# Editing a minibinder against YbgC

The target is the acyl-CoA thioester hydrolase YbgC from Muribaculaceae.

Target sequence: MNIPEAKFEFHHRTPVQTRFNDVDMFGHLNNSVYMQFADLAKMHYFRQFMGGEFDPRRLGVVVANINCDFYAPAYIDDRLEVLTAVVSIANSSLVMEQRIIDERSQVKCICRTVMVGFNVATAQAEPISNQWRRDLSAYEGRELSK

Starting binder sequence: SIPFIIPPFLPLLLYRDNITEEDIEYVRRFIEIQEKMYEKNKDKMSPQQKKMMLDSIKYSKEIEKKVVKKYKEQNQ

Modelled complex:
């Protein structure tokens, strides 16, 4: 089992807590819980650019696709964190990568999310805003635009 | 153009301190768009893709119910 090397640094970490109902009868974290942790971390990632309050109406993107690869089981007592980074920004989409790791930095799950510029009120696709391009690139410390 | 949108941010409305009528309208609009995208694209989907899309809409409607409930509780 070969874990892909990240070619960038992660600057955002979200600690997450497992609950009794998050595990199956063998004590392994349910795969759907990894997705919930990843989604919670997306909120924390974006709200830092929104004055600390998350409002999906102001986000300007929606999720079109999520792909997750699972590398190792997690258990109820594991101390997990979600690492989150925007990897690239195209004209009308961006790619986010998230890794869920334990306290020994063992990777449990890697999720890649495609988000598209979209105005829910008008139901119209839109380019990724210039404000998002600037804020995300500054935060990640590298040029994200293609 | 994207064929469908999914709702990872909708449940996060439940963590807001105050749910507003605008939040309810956003969730309902999101579901309306999901339903229109499903109808527009369903002839190009596999049975598995249709199932995933319909399950996503069902989930969004479950979230709508919780958002409305929390709104009513806050306005007691």
């Amino acid at each position: 089992m070969n874990i892909p090397e990240a070619k960038f640094e992660f600057h955002h970490r979200t600690p997450v807590q497992t609950r009794f109902n998050d595990v199956d009868m063998f004590g392994h974290l349910n795969n759907s819980v990894y997705m919930q942790f990843a989604d919670l971390a997306k909120m924390h990632y974006f709200r830092q650019f929104m004055g600390g309050e998350f409002d999906p109406r102001r986000l300007g993107v929606v999720v079109a696709n999520i792909n997750c690869d699972f590398y190792a089981p997690a258990y109820i007592d594991d101390r997990l964190e979600v690492l989150t980074a925007v990897v690239s920004i195209a004209n009308s989409s961006l790619v986010m990568e998230q890794r869920i790791i334990d306290e020994r930095s063992q990777v449990k799950c890697i999720c890649r999310t495609v988000m598209v510029g979209f105005n829910v009120a008008t139901a119209q696709a839109e380019p990724i805003s210039n404000q998002w391009r600037r804020d995300l690139s500054a935060y990640e410390g590298r040029e994200l635009s293609k | 153009s994207i064929p469908f949108i999914i709702p990872p941010f909708l449940p996060l409305l439940l963590y807001r301190d105050n749910i507003t009528e605008e939040d309810i309208e956003y969730v309902r609009r999101f579901i309306e768009i999901q339903e229109k995208m499903y109808e527009k694209n369903k002839d190009k989907m596999s049975p598995q893709q249709k199932k995933m899309m319909l399950d996503s809409i069902k989930y969004s409607k479950e979230i709508e119910k919780k958002v409305v409930k929390k709104y009513k509780e806050q306005n007691q």

Every structure and every change in binding described here is a computed prediction, not a measurement.

## Mutant 1

What does Tyr26Trp/Arg29Ile do in the binder's second helix? Tyr26 rests on target Pro56, Arg57 and Val120, while Arg29 touches Val120 and hydrogen-bonds to the target backbone at Val120 and Ala121.

The predicted effect is strongly negative, and no reliable binding pose emerges. Isoleucine's side chain cannot make those hydrogen bonds and tryptophan may be too bulky, so either edit could be responsible.

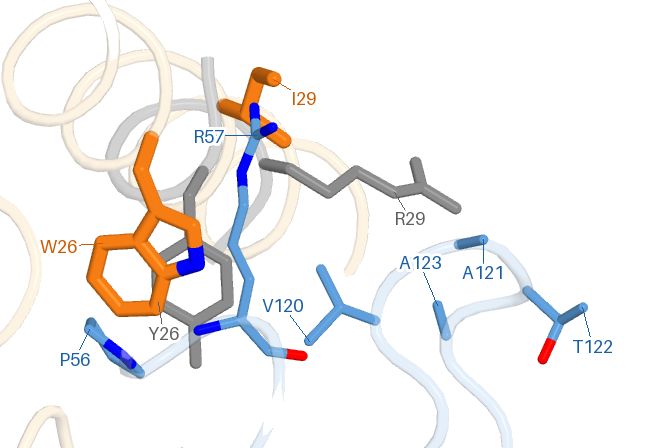
Tyr26Trp/Arg29Ile near target Pro56, Arg57, Val120 and Ala121, with old side chains gray, new ones orange and target residues blue. These views use one predicted model apiece and draw its polar contacts as dashes; only those that persist from model to model count as bonds in the text.

## Mutant 2

How does Phe9Glu/Glu22Asp fare? Phe9, in the binder's first helix, nestles among target Lys42, Phe46, Phe54, Leu59, Val63 and Met115. Binder Glu22 only grazes target Arg57.

This pair has a large negative predicted effect, leaving the binder's placement uncertain. The likelier cause is putting a charge where an aromatic ring fills a mostly hydrophobic pocket.

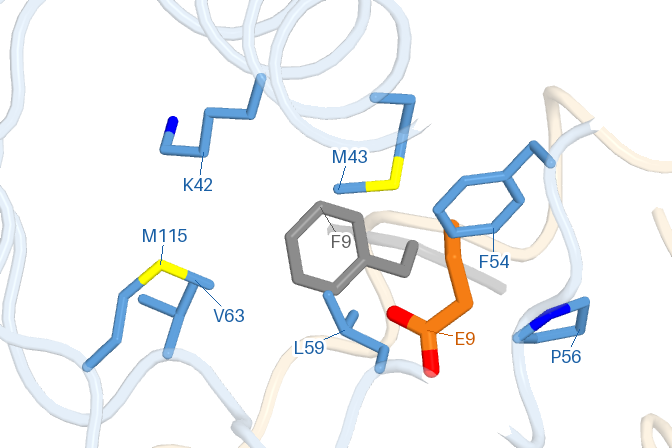
Phe9Glu among target Lys42, Phe54, Leu59, Val63 and Met115.

## Mutant 3

What follows from Leu13Asn/Phe30Met? Binder Leu13 lies against target Pro56, and binder Phe30 lightly touches target Val62 and Val120.

The prediction is sharply negative, with no dependable pose. Polar asparagine is probably a poor partner for a proline ring, and flexible methionine may not replace a flat aromatic side chain.

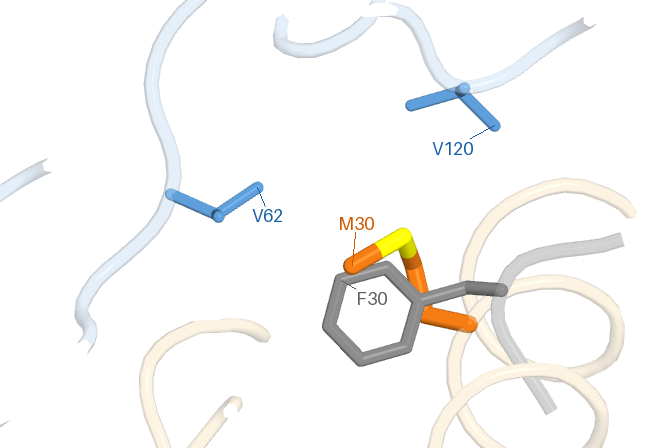
Phe30Met beside target Val62 and Val120.

## Mutant 4

Where does Ile6Ala/Phe9Ile/Leu13Gln lead? Ile6, in the binder's opening loop, contacts target Val63 and Ile66 and forms a backbone-to-backbone hydrogen bond with Val63. Binder Phe9 fills its pocket, and Leu13 covers target Pro56.

The predicted effect is heavily negative, and the complex cannot be modelled with confidence. All three edits remove hydrophobic surface, which plausibly explains the loss without singling out any one.

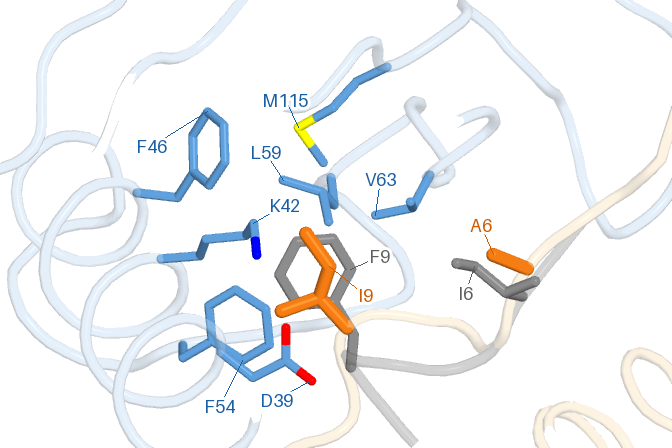
Phe9Ile and Ile6Ala near target Phe46, Phe54, Leu59 and Val63.

## Mutant 5

What about Leu12Ala/Phe30Tyr? Leu12, in the binder's first helix, meets target Leu40, Met43 and Phe54. Binder Phe30 sits at the edge of target Val62 and Val120.

A strongly negative effect is predicted, with no trustworthy pose. Alanine is probably too short to cover leucine's hydrophobic patch, and tyrosine's hydroxyl may suit the valines poorly.

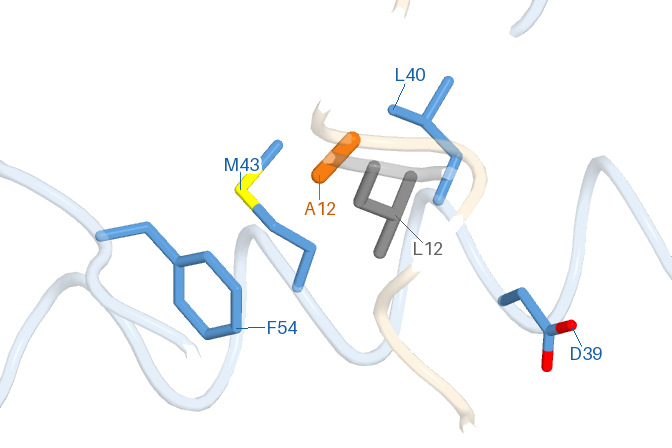
Leu12Ala facing target Asp39, Leu40, Met43 and Phe54.

## Mutant 6

How does the second helix respond to Tyr26Asp/Ile33Trp? Binder Tyr26 spans target Pro56, Arg57 and Val120, and binder Ile33 fits against target Phe118, Val120 and Ala123.

The predicted effect is very negative, and the binder finds no convincing position. Aspartate might pair with target Arg57 but gives up the ring's packing, while tryptophan may crowd the space isoleucine fills.

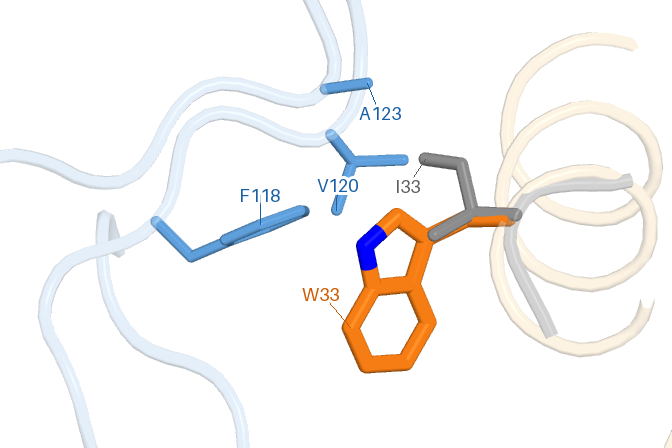
Ile33Trp, overlaid on the earlier design's pose, with target Phe118, Val120 and Ala123.

## Mutant 7

What does Pro8Leu/Ile19Val bring? Binder Pro8, just before the first helix, touches target Asp39 and Val63. Ile19, in a binder loop, has no lasting target contact.

The predicted effect is positive, and this mutant becomes the working design. Leu8 keeps proline's partners and adds target Lys42, while Val19 stays off the target. Binder Phe30 settles onto target Val120, though binder Arg16 loses its hydrogen bond to the backbone of target Phe54. Leucine's reach may help, but it is not tested alone.

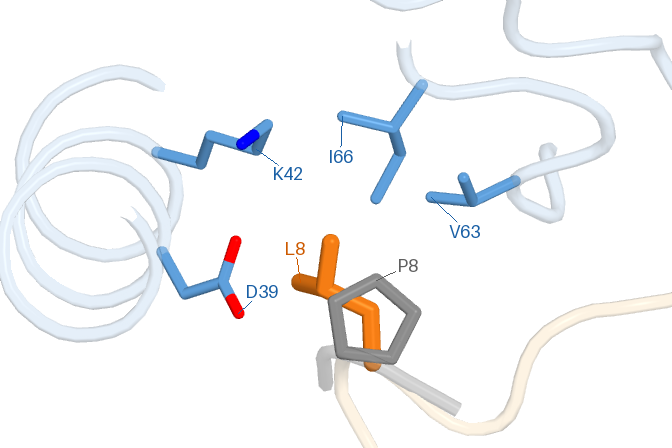
Pro8Leu beside target Asp39, Lys42, Val63 and Ile66.

## Mutant 8

What happens with Leu8Pro/Tyr59Phe? Binder Leu8 contacts target Asp39, Lys42 and Val63. Tyr59, in the binder's third helix, has no regular target partner.

The prediction turns strongly negative. Pro8 now meets target Val62 instead, and binder Phe9 loses target Pro56 and Met115, suggesting a shifted loop. Phe59 stays clear of the target but could alter the binder's own packing, so proline cannot take the blame alone.

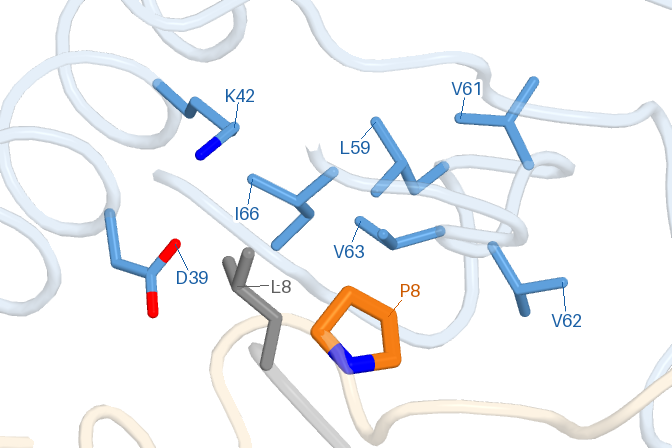
Leu8Pro near target Asp39, Lys42, Val62 and Val63.

## Mutant 9

Does Tyr15Glu/Ser60Asn matter? Neither Tyr15 in the binder's first helix nor Ser60 in its third touches the target consistently.

A positive effect is predicted, and both edits enter the working design. Glu15 only brushes target Glu53, and Asn60 remains out of contact. The opening loop rearranges: binder Phe4, Ile5 and Leu8 gain target Ala64, Phe118 and Leu59 respectively, while Ile6 and Leu8 give up other contacts. Any benefit appears indirect.

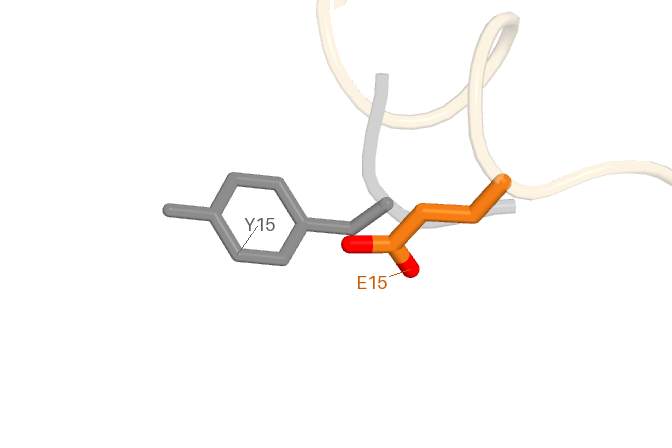
Tyr15Glu, with no target residue close enough to draw.

## Mutant 10

What comes of Ile5Asp/Asp23Glu? Binder Ile5 lies on target Val62 and Phe118, and Asp23, in the binder's second helix, forms a salt bridge with target Arg57.

The predicted effect is steeply negative, with no credible pose. A carboxylate against valine and phenylalanine is the likelier problem, although glutamate's extra length could also disturb the salt bridge.

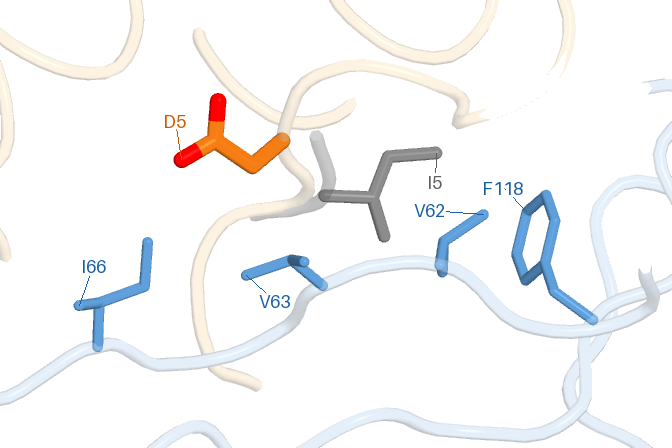
Ile5Asp, overlaid on the earlier design's pose, with target Val62, Val63, Ile66 and Phe118.

## Mutant 11

How does Arg16Ala/Phe30Ile compare? Arg16, in a binder loop, touches target Glu53 and forms a salt bridge with Asp55, close to the like-charged Arg57. Binder Phe30 now covers target Val62, Phe118 and Val120.

The predicted effect is negative. Ala16 loses hold of the target, and Ile30 retains only Val120, although binder Met37 gains target Phe118. Both the missing salt bridge and the smaller hydrophobic side chain may contribute.

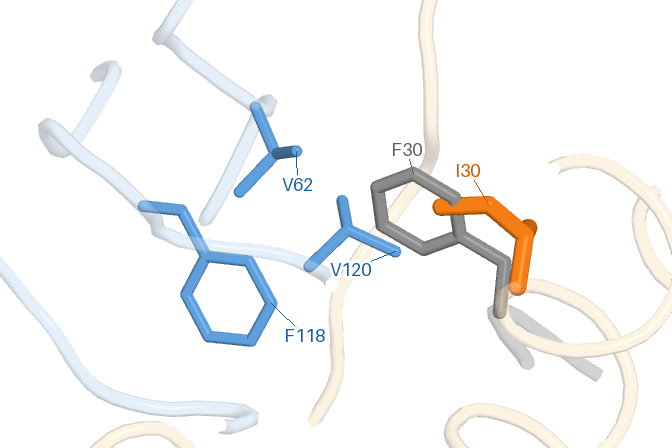
Phe30Ile against target Val62, Phe118 and Val120.

## Mutant 12

What does Pro7Asn/Arg16Lys/Lys66Glu change? Binder Pro7 skims target Val62, binder Arg16 pairs with target Asp55, and Lys66 in the binder's third helix has no stable target contact.

The predicted effect is about neutral, so the working design stands. Asn7 rests on target Val62, and Glu66 stays out of contact. Lys16 loses the salt bridge and remains near target Arg57, but binder Glu15 gains a bridge to target Arg47. These changes may offset one another, and the Asp55 bridge seems dispensable here.

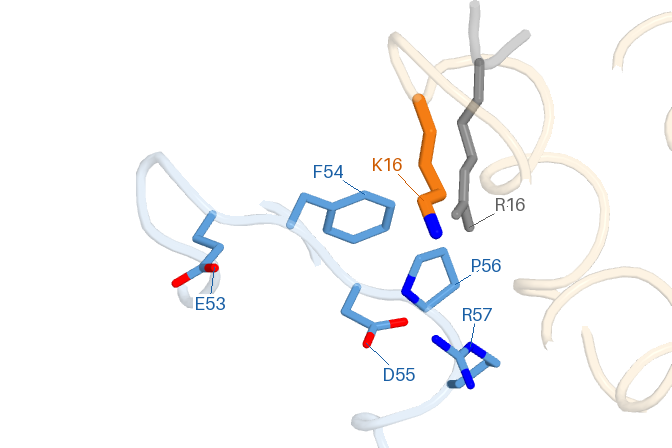
Arg16Lys near target Glu53, Asp55 and Arg57.

## Mutant 13

What is the effect of Pro3Lys/Met53Gln/Lys69Glu? Pro3 is in the binder's opening loop, and Met53 and Lys69 are in its third helix. None steadily contacts the target.

The prediction is positive, and the working design takes all three edits. The new residues also stay off the target, so contacts do not explain the gain.

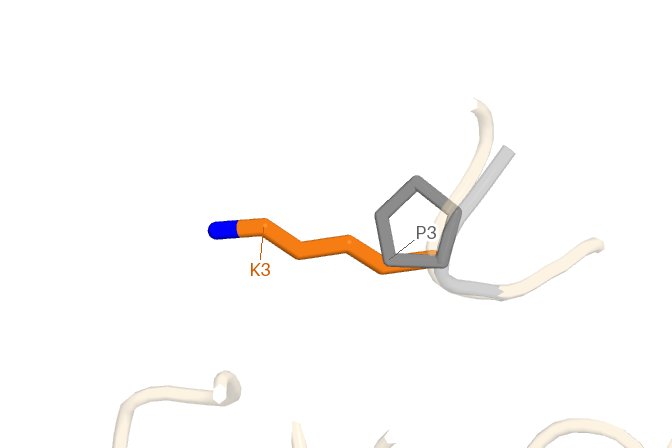
Pro3Lys, with no target residue within drawing range.

## Mutant 14

How does Pro7Asn/Leu8Pro turn out? Binder Pro7 makes glancing contact with target Val62, and binder Leu8 now lies against target Leu59, Val63 and Met115.

The predicted effect is positive, making this the working design. Asn7 grazes target Pro56, and Pro8 sits on target Asp39. Binder Met37 gains target Phe118, while binder Phe9 and Phe30 lose target Phe46 and Phe118 respectively. Given mutants 8 and 12, neither edit is reliably helpful. Moving the proline one place along may give the loop a more suitable shape.

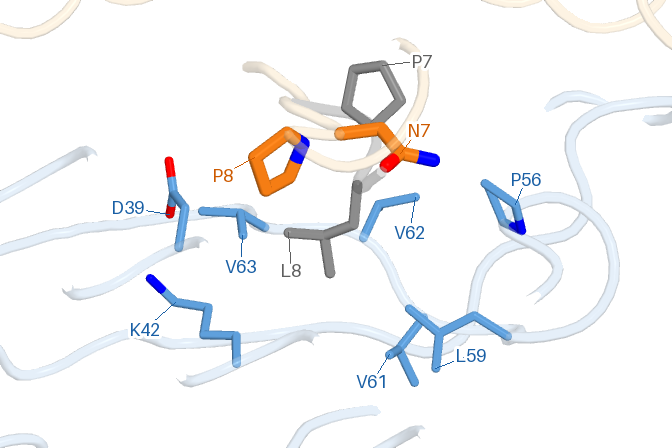
Leu8Pro and Pro7Asn near target Asp39, Pro56, Val62 and Val63.

## Mutant 15

What does Phe4Val/Ile6Met do to the opening loop? Binder Phe4 rests on target Ala64, and binder Ile6 both touches target Val63 and hydrogen-bonds to its backbone.

The prediction is essentially unchanged, and neither edit is kept. Val4 makes only faint contact with target Val63 and Ala64, while Met6 preserves both of isoleucine's interactions. Methionine seems an adequate hydrophobic substitute, and the ring at position 4 looks optional.

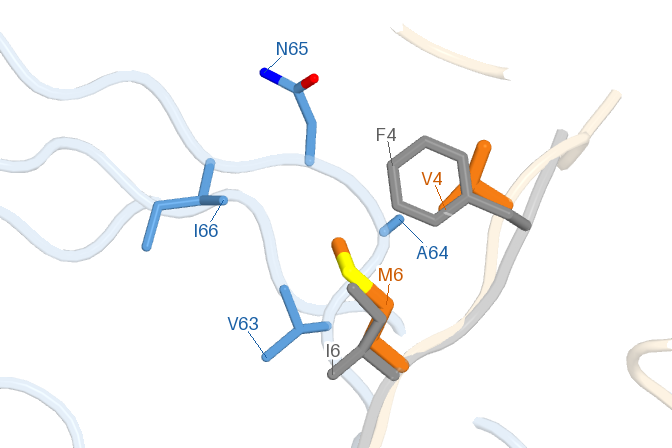
Phe4Val and Ile6Met along target Val63, Ala64, Asn65 and Ile66.

## Mutant 16

What results from Ile6Ala/Tyr26Ser? Binder Ile6 holds target Val63 through backbone and side chain, and binder Tyr26 lies across target Arg57 and Val120.

A negative effect is predicted, so the working design stays. Ala6 keeps the backbone hydrogen bond but loses the packing, and Ser26 hardly reaches target Val120. Both side chains are probably too small, though their effects cannot be separated.

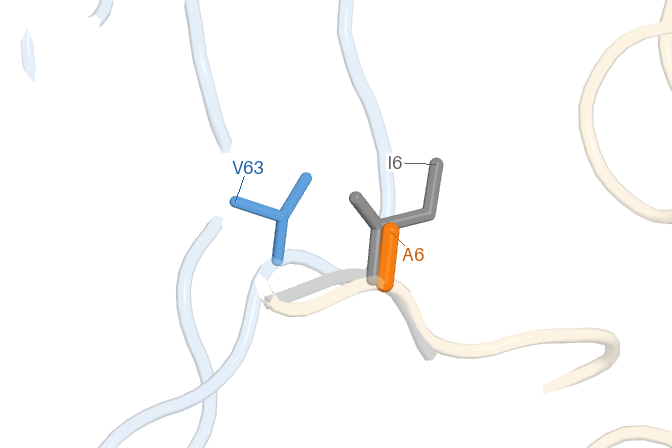
Ile6Ala beside target Val63.

## The final design

Mutant 14 is the best design overall, with a confidently modelled interface and much better predicted binding than the start. It carries Pro3Lys/Pro7Asn/Tyr15Glu/Ile19Val/Met53Gln/Ser60Asn/Lys69Glu, with position 8 back at proline.

Final binder sequence: SIKFIINPFLPLLLERDNVTEEDIEYVRRFIEIQEKMYEKNKDKMSPQQKKMQLDSIKYNKEIEKKVVEKYKEQNQ

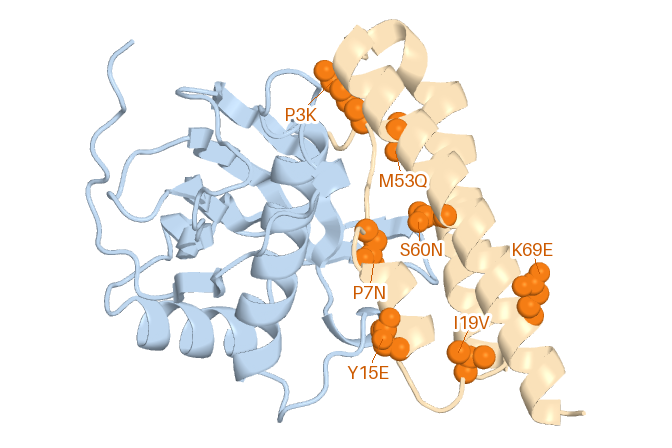
The final complex, with the target pale blue, the binder pale orange and side chains that differ from the start as orange spheres.

## What this target wants

The predictions favor a largely hydrophobic interface, though edits always come in groups and individual preferences are inferred. In the binder's opening loop, they favor a hydrophobic residue at 5 against target Val62 and Phe118, and isoleucine or methionine at 6, with its backbone bonded to target Val63. In the first helix, they favor Phe9 in the pocket by target Lys42, Phe54 and Leu59, Leu12 on target Met43 and Phe54, and Leu13 on target Pro56.

In the second helix, the favored arrangement surrounds target Val120 with aromatic Tyr26 and Phe30 and medium-sized Ile33. Binder Arg29 hydrogen-bonds to the target backbone there, and binder Asp23 pairs with target Arg57.

The predictions argue against charged, polar or smaller replacements at these hydrophobic contacts, and against tryptophan at binder positions 26 and 33. They leave more freedom at binder positions 4, 7 and 8, depending on context, and at positions off the interface, where most of the retained edits lie.